The target was a CoA-binding domain-containing protein from Chlorophyta.

Target sequence: MGRGEEMLDKRTWVVVGNHGRNPIVASLVDRLESNGKVVYRVNPYKKSDDFESIRDIPGARDIECLNLVVNPQVGMSVIEDAAMVGINNVFIQPGASNPDLIQLATSKGMEVHEGCVLVELKSKL

Starting minibinder: QEEEKKEKKKKKMKKSLEKLLKLLKKKKEGGEEEVDKALVQVTKDFNEAINKDDDDGGIFDPEMEELFKEIEKLL

Predicted starting complex, target first:
């Protein structure tokens, strides 16, 4: 089983992205939820009904995987927040990665996967 | 200059959406790998275009909304 498949077996996720504005983010949440995942939503770009930071989520310690859908500059602070609450797996979407981000996540002890949930997690129903 | 940058972003996003939709319509005839590549490209293009420190809701227009609606039906 590859690293991406192992992460996709995890149940509890947070999707960090521009929810409500970037429609790909909504598709990612729908794909995860349709596969039985519990999904929290974080939008660091604007004030909304979504959480602005992972640290604001009650029960953030139970989150197993971060699906990262922001530009790498914003992603750096998101990785710091994830590490702070103990999230150990990061699934980085296309356009959300650069070498500095991966190095930061690795230095925090996270398992890192670069991929696309819409490709790697098949639609159910 | 700023307006020209926005138009280039819109053209790139629209092109990747159009390619994805065309491939999704052909998916029943085979070509799952091409659909996967187009999904990756759409995801990349939207993340790069929308998630900058640019507070402009004008990147997403009615034509792209219609394309995305068609795509969602096929995803």
């Amino acid at each position: 089983m590859g690293r991406g498949e192992e992460m996709l077996d995890k149940r509890t996720w947070v999707v960090v992205g521009n929810h409500g504005r970037n429609p790909i983010v909504a598709s990612l949440v729908d794909r995860l939820e349709s596969n039985g995942k519990v999904v929290y939503r974080v939008n660091p770009y604007k004030k909304s009904d979504d959480f602005e930071s992972i640290r604001d989520i009650p029960g953030a310690r139970d989150i197993e995987c971060l699906n990262l859908v922001v530009n790498p500059q914003v992603g750096m602070s998101v990785i710091e927040d994830a590490a702070m609450v103990g999230i150990n797996n990061v699934f980085i979407q296309p356009g959300a990665s650069n070498p500095d981000l991966i190095q930061l996540a690795t230095s925090k002890g996270m398992e890192v996967h670069e991929g696309c949930v819409l490709v790697e997690l098949k639609s159910k129903l | 200059q700023e307006e020209e940058k926005k138009e280039k972003k819109k053209k790139k996003m629209k092109k990747s959406l159009e390619k994805l939709l065309k491939l999704l319509k052909k998916k029943k005839e085979g070509g799952e790998e091409e659909v996967d590549k187009a999904l990756v490209q759409v995801t990349k293009d939207f993340n790069e275009a929308i998630n900058k420190d640019d507070d402009d809701g004008g990147i997403f227009d009615p034509e792209m909304e219609e394309l995305f609606k068609e795509i969602e039906k096929l995803l």

Nothing was tested at the bench: all structures and effects on binding were a model's predictions.

## Candidate 1: D36Y

D36Y, in the binder's second helix, was predicted to bind better than the starting design. Asp36 had rested against target Val119, whereas the tyrosine lay on target Pro94 and Gly115, a surface that may suit a flat ring better than a carboxylate. The pose shifted as well: binder Leu39 moved from target Leu118 and Val119 to Pro94 and Cys116, and binder Thr43 gained a hydrogen bond to the Pro94 backbone. This candidate became the parent sequence.

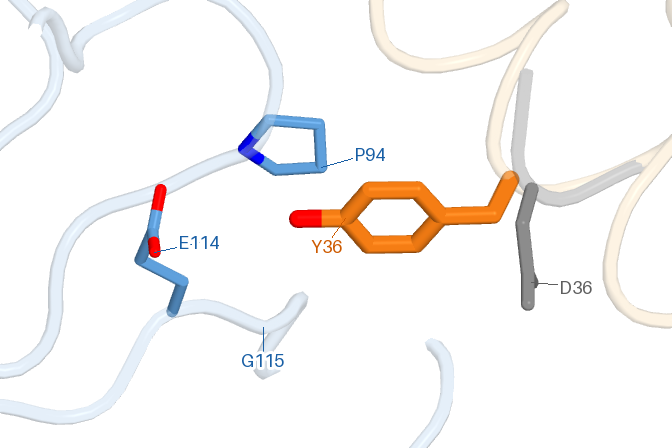
D36Y near target Pro94, Glu114 and Gly115 (blue), with the old side chain gray, the new one orange and the old binder laid onto the new pose. Throughout, dashed lines are the polar contacts of just the one model drawn; the text counts only contacts that most of the models share.

## Candidate 2: F68W

With F68W, in the third helix, predicted affinity was higher. Phe68 had contacted target Pro23, Ile24 and Ser27. Tryptophan kept those neighbours, reached target Leu118 and hydrogen-bonded to Ser27. The larger indole offers both more nonpolar surface and an NH donor, which probably suited this mixed patch. The change was carried forward.

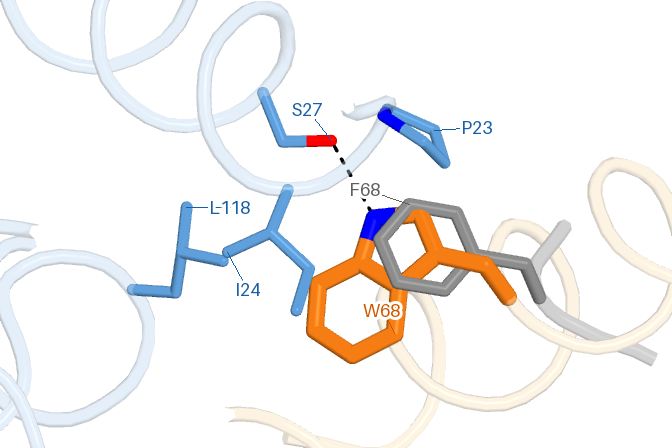
F68W beside target Pro23, Ile24, Ser27 and Leu118.

## Candidate 3: L39Y, E72D, L75F

Together, L39Y, E72D and L75F ranked far lower than the parent sequence and were dropped. Binder Tyr39 added target Leu118 to the leucine's contacts, and Asp72 preserved a hydrogen bond to target Ser27. However, Phe75 only grazed target Arg31 and Val119, where Leu75 had nestled against Leu118 and Val119. Binder Thr43 also lost its bond to target Pro94. The bulkier rings may have disturbed the fit, but no single change could be blamed.

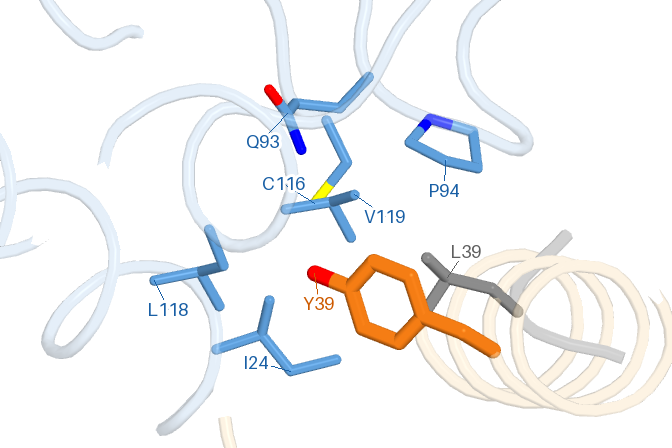
L39Y among target residues including Pro94, Cys116 and Leu118.

## Candidate 4: T43V

The predicted effect of T43V, in the second helix, was strongly negative. Valine still touched target Pro94 and also reached Ile24, but the hydrogen bond to the Pro94 backbone was gone, and binder Leu39 lost contact with that proline. Valine is about the size of threonine, so the missing hydroxyl was the likeliest cause. The parent sequence kept Thr43.

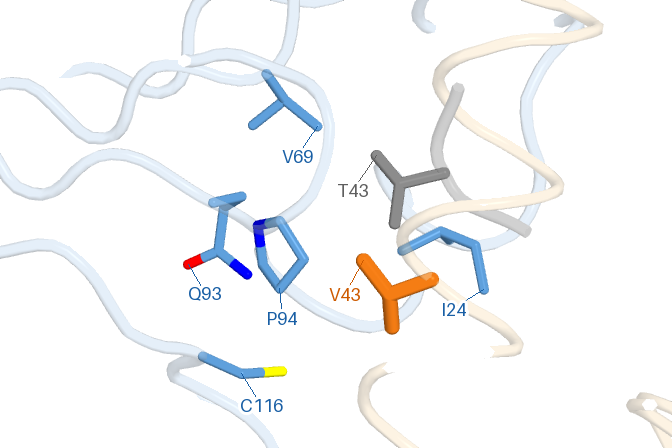
T43V with nearby target residues, including Ile24, Pro94 and Cys116.

## Candidate 5: N51F

N51F, further along the second helix, left the ranking about the same. Asn51 had only brushed target Tyr45, and phenylalanine found no lasting partner. In this parent sequence the position apparently had little to lose, and the ring added nothing. The change was not kept.

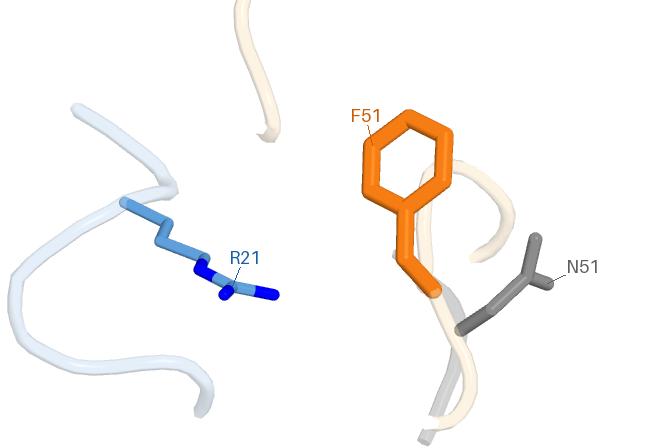
N51F shown with target Arg21.

## Candidate 6: G31R, K44R, E72K

The combination of G31R, K44R and E72K ranked higher and became the parent sequence. Binder position 31 made no stable target contact before or after, Arg44 touched target Gly95 more lightly than lysine had, and Lys72 hydrogen-bonded to target Ser27 just as glutamate had. Elsewhere, binder Tyr36 regained target Gly115 and binder Asn47 bonded to target Asn22, while some other packing was lost. The binder became more positively charged, but the contacts did not clearly explain the gain or single out a change.

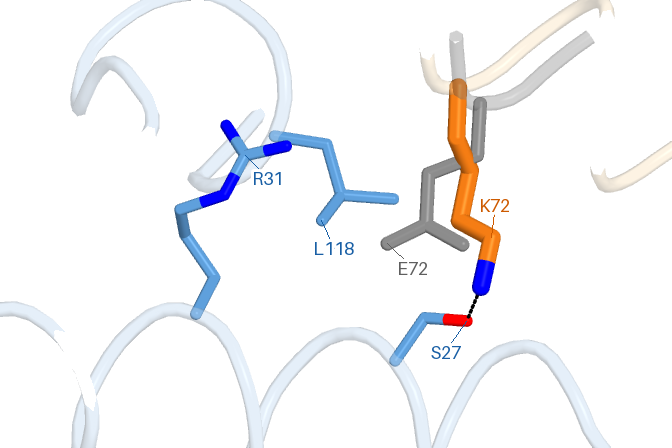
E72K near target Ser27, Arg31 and Leu118.

## Candidate 7: T43V

On the new parent sequence, T43V was predicted to bind much worse and was discarded. Valine again contacted target Ile24 and Pro94 without the backbone hydrogen bond. Binder Tyr36 and Leu39 both left Pro94 for target Val119, echoing the starting design. The repeated result suggested that the threonine hydroxyl helped hold the second helix in place over the proline.

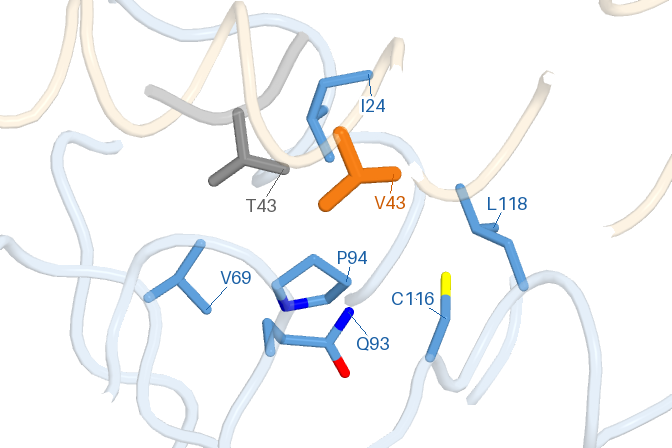
T43V amid target residues including Ile24, Pro94, Cys116 and Leu118.

## Candidate 8: D55G

Predicted affinity was essentially unchanged by D55G, in a binder loop. Asp55 had no persistent contact with the target, and glycine came only fleetingly near target Arg21. Removing the charge and loosening the backbone seemed to matter little at this peripheral site. The binder retained Asp55.

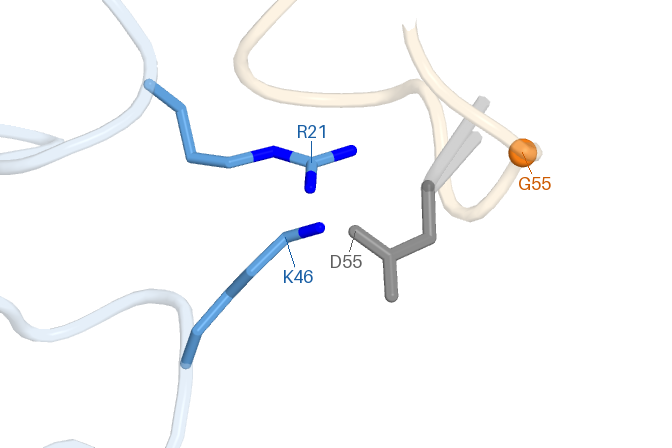
D55G with target Arg21 and Lys46.

## Candidate 9: N51F

N51F, applied to the current parent sequence, ranked far lower. By now binder Asn51 was hydrogen-bonded to target Asn18 and lay against both Asn18 and Tyr45. Phenylalanine traded all of this for contact with target Asn71. A change that had been neutral in candidate 5 had probably become costly because the amide now had a partner. It was not carried forward.

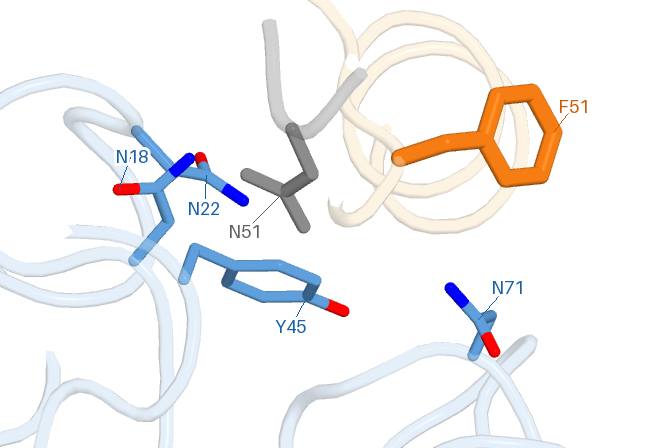
N51F near target Asn18, Asn22, Tyr45 and Asn71.

## Candidate 10: R44K, F46I, L75I

Combining R44K, F46I and L75I had a large negative predicted effect, and none was kept. Binder Lys44 met target Pro94 where arginine had skimmed Gly95, and Ile46 retained the phenylalanine's contacts with target Pro23 and Ile24. At the binder's C-terminus, Ile75 gave up target Leu118, Val119 and Lys122, and its backbone bonded to target Arg31 instead. The pose shifted, taking binder Tyr36 and Leu39 off Pro94. This candidate alone could not show which change was responsible.

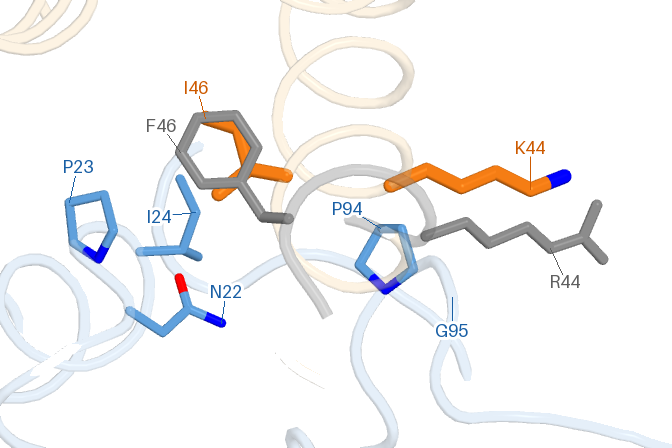
F46I and R44K with target Asn22, Pro23, Ile24, Pro94 and Gly95.

## Candidate 11: F46I

F46I on its own gave a much lower predicted affinity. Both side chains reached from the second helix to target Pro23 and Ile24, so the partners alone did not explain the drop. A smaller, branched residue may have covered that nonpolar patch less fully than the ring. Binder Val40 also lost target Gly95, and binder Leu75 lost target Val119. Phe46 stayed, and its loss had plausibly contributed to the previous result.

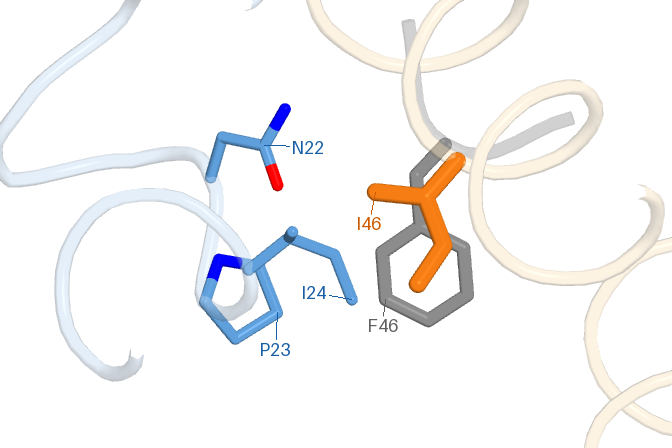
F46I beside target Asn22, Pro23 and Ile24.

## Candidate 12: N51L

The N51L candidate was predicted to bind far worse and was set aside. Leucine made only glancing contact with target Arg21, abandoning the asparagine's hydrogen bond to target Asn18 and its contact with Tyr45. Since leucine roughly resembles asparagine in shape, this pointed to the lost polar group more than to the bulk introduced earlier by phenylalanine.

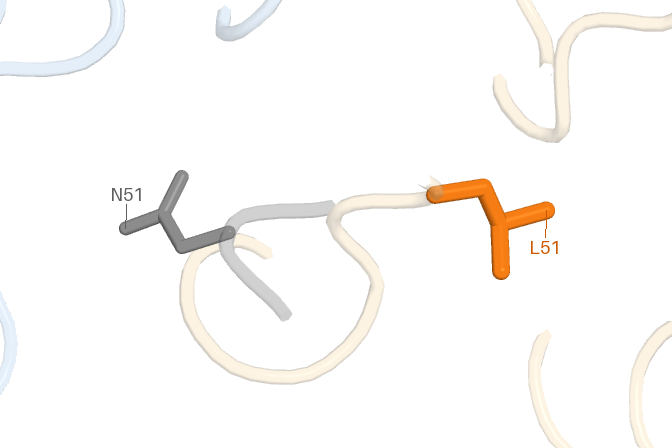
N51L, with the old binder laid onto the new pose and no target residue close enough to be drawn.

## Candidate 13: N47H, I50V, F60M

With N47H, I50V and F60M, the design ranked much lower, and the parent sequence stood. Binder His47 lay against target Val70 and Asn71 instead of bonding to Asn22. The shorter Val50 scarcely reached target Asn18 and Arg21, where isoleucine had sat against Arg21 and Asn22. In the binder loop, Met60 kept target Pro23 and added Ile24, while binder Phe46 lost both. Any of these losses could have mattered, and their effects were not separable.

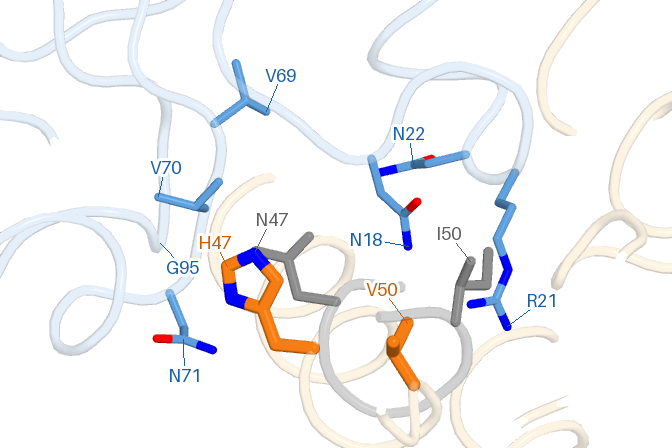
N47H and I50V with target residues including Asn18, Arg21, Asn22, Val70 and Asn71.

## Candidate 14: I50L

I50L, in the second helix, ranked about level with the parent sequence. Leucine stayed against target Asn22 and lost Arg21, while its backbone formed a hydrogen bond to target Asn18. The site appeared to tolerate different branching in a nonpolar side chain of the same size. The binder kept Ile50.

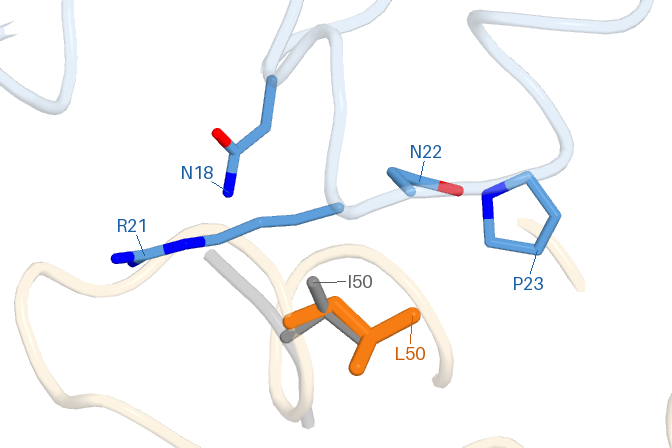
I50L near target Asn18, Arg21, Asn22 and Pro23.

## Candidate 15: N51M

For N51M, predicted affinity was lower. Methionine only skimmed target Asn18, Tyr45 and Asn71 and, like phenylalanine and leucine, did not replace the hydrogen bond to Asn18. The backbones of binder Lys52 and Asp54 gained bonds to target Arg21, which may explain why the penalty was milder. The change was not adopted.

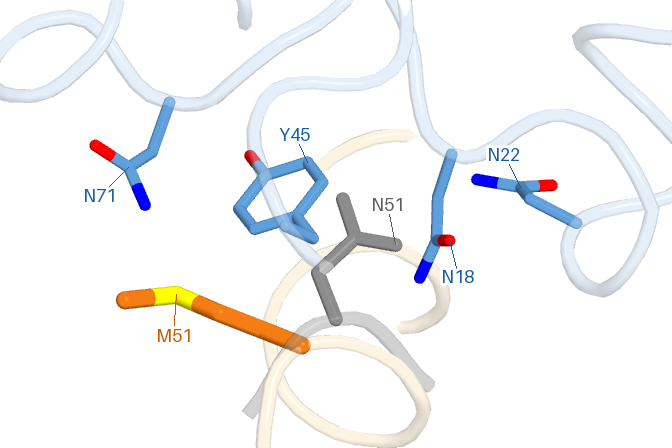
N51M with target Asn18, Asn22, Tyr45 and Asn71.

## Candidate 16: I50Q

I50Q had a strongly negative predicted effect and was not kept. Glutamine left the isoleucine's place against target Arg21 and Asn22 for Asn18 and Tyr45, hydrogen-bonding to Asn18. Meanwhile, binder Asn47 lost its bond to target Asn22, and binder Lys72 its bond to target Ser27. The new polar contact apparently did not make up for the interactions it displaced.

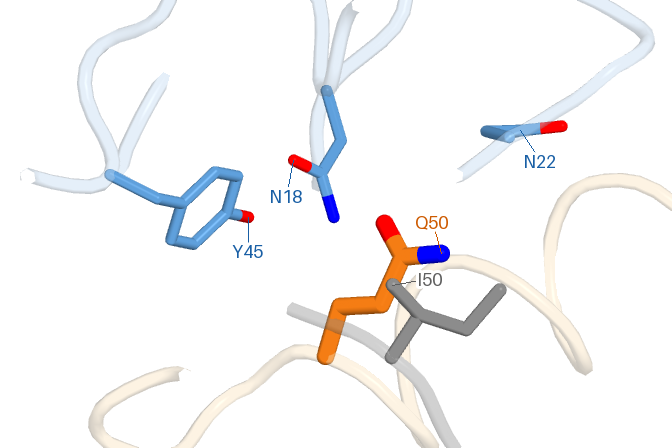
I50Q near target Asn18, Asn22 and Tyr45, with the old binder laid onto the new pose.

## Final design

Candidate 6 was the best overall. It carried G31R, D36Y, K44R, F68W and E72K, ranked far higher than the starting design, and had a confidently predicted interface.

Final sequence: QEEEKKEKKKKKMKKSLEKLLKLLKKKKEGREEEVYKALVQVTRDFNEAINKDDDDGGIFDPEMEELWKEIKKLL

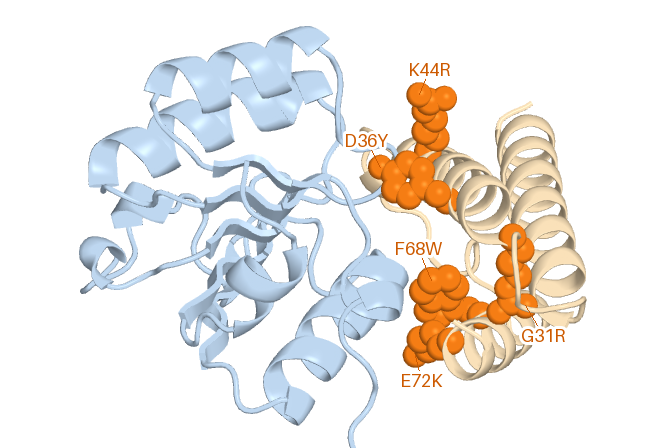
The whole final complex, with the target pale blue, the binder pale orange and side chains that differ from the start as orange spheres.

## What the predictions favored

The predictions favored a binder helix seated over target Pro94, with tyrosine rather than aspartate at binder position 36, nonpolar Leu39 and Val40 alongside, and Thr43 bonding to the proline's backbone. Around target Pro23 and Ile24, they favored aromatic binder residues: Phe46 over isoleucine, and Trp68, which spanned target Ile24, Ser27 and Leu118, over phenylalanine. Binder position 50 did best with isoleucine or leucine against target Asn22, and position 51 with an asparagine bonded to target Asn18. Binder Asn47, Phe60, Lys72 and Leu75 completed the interface, although none of them was varied alone.

The changes to avoid, by these predictions, were removing the hydroxyl of binder Thr43, exchanging the Phe46 ring for isoleucine, placing glutamine at 50, and making Asn51 hydrophobic once it had a hydrogen-bonding partner. Predicted binding was best with rings on the target's nonpolar patches and small polar side chains preserved where they met its backbone or amide groups.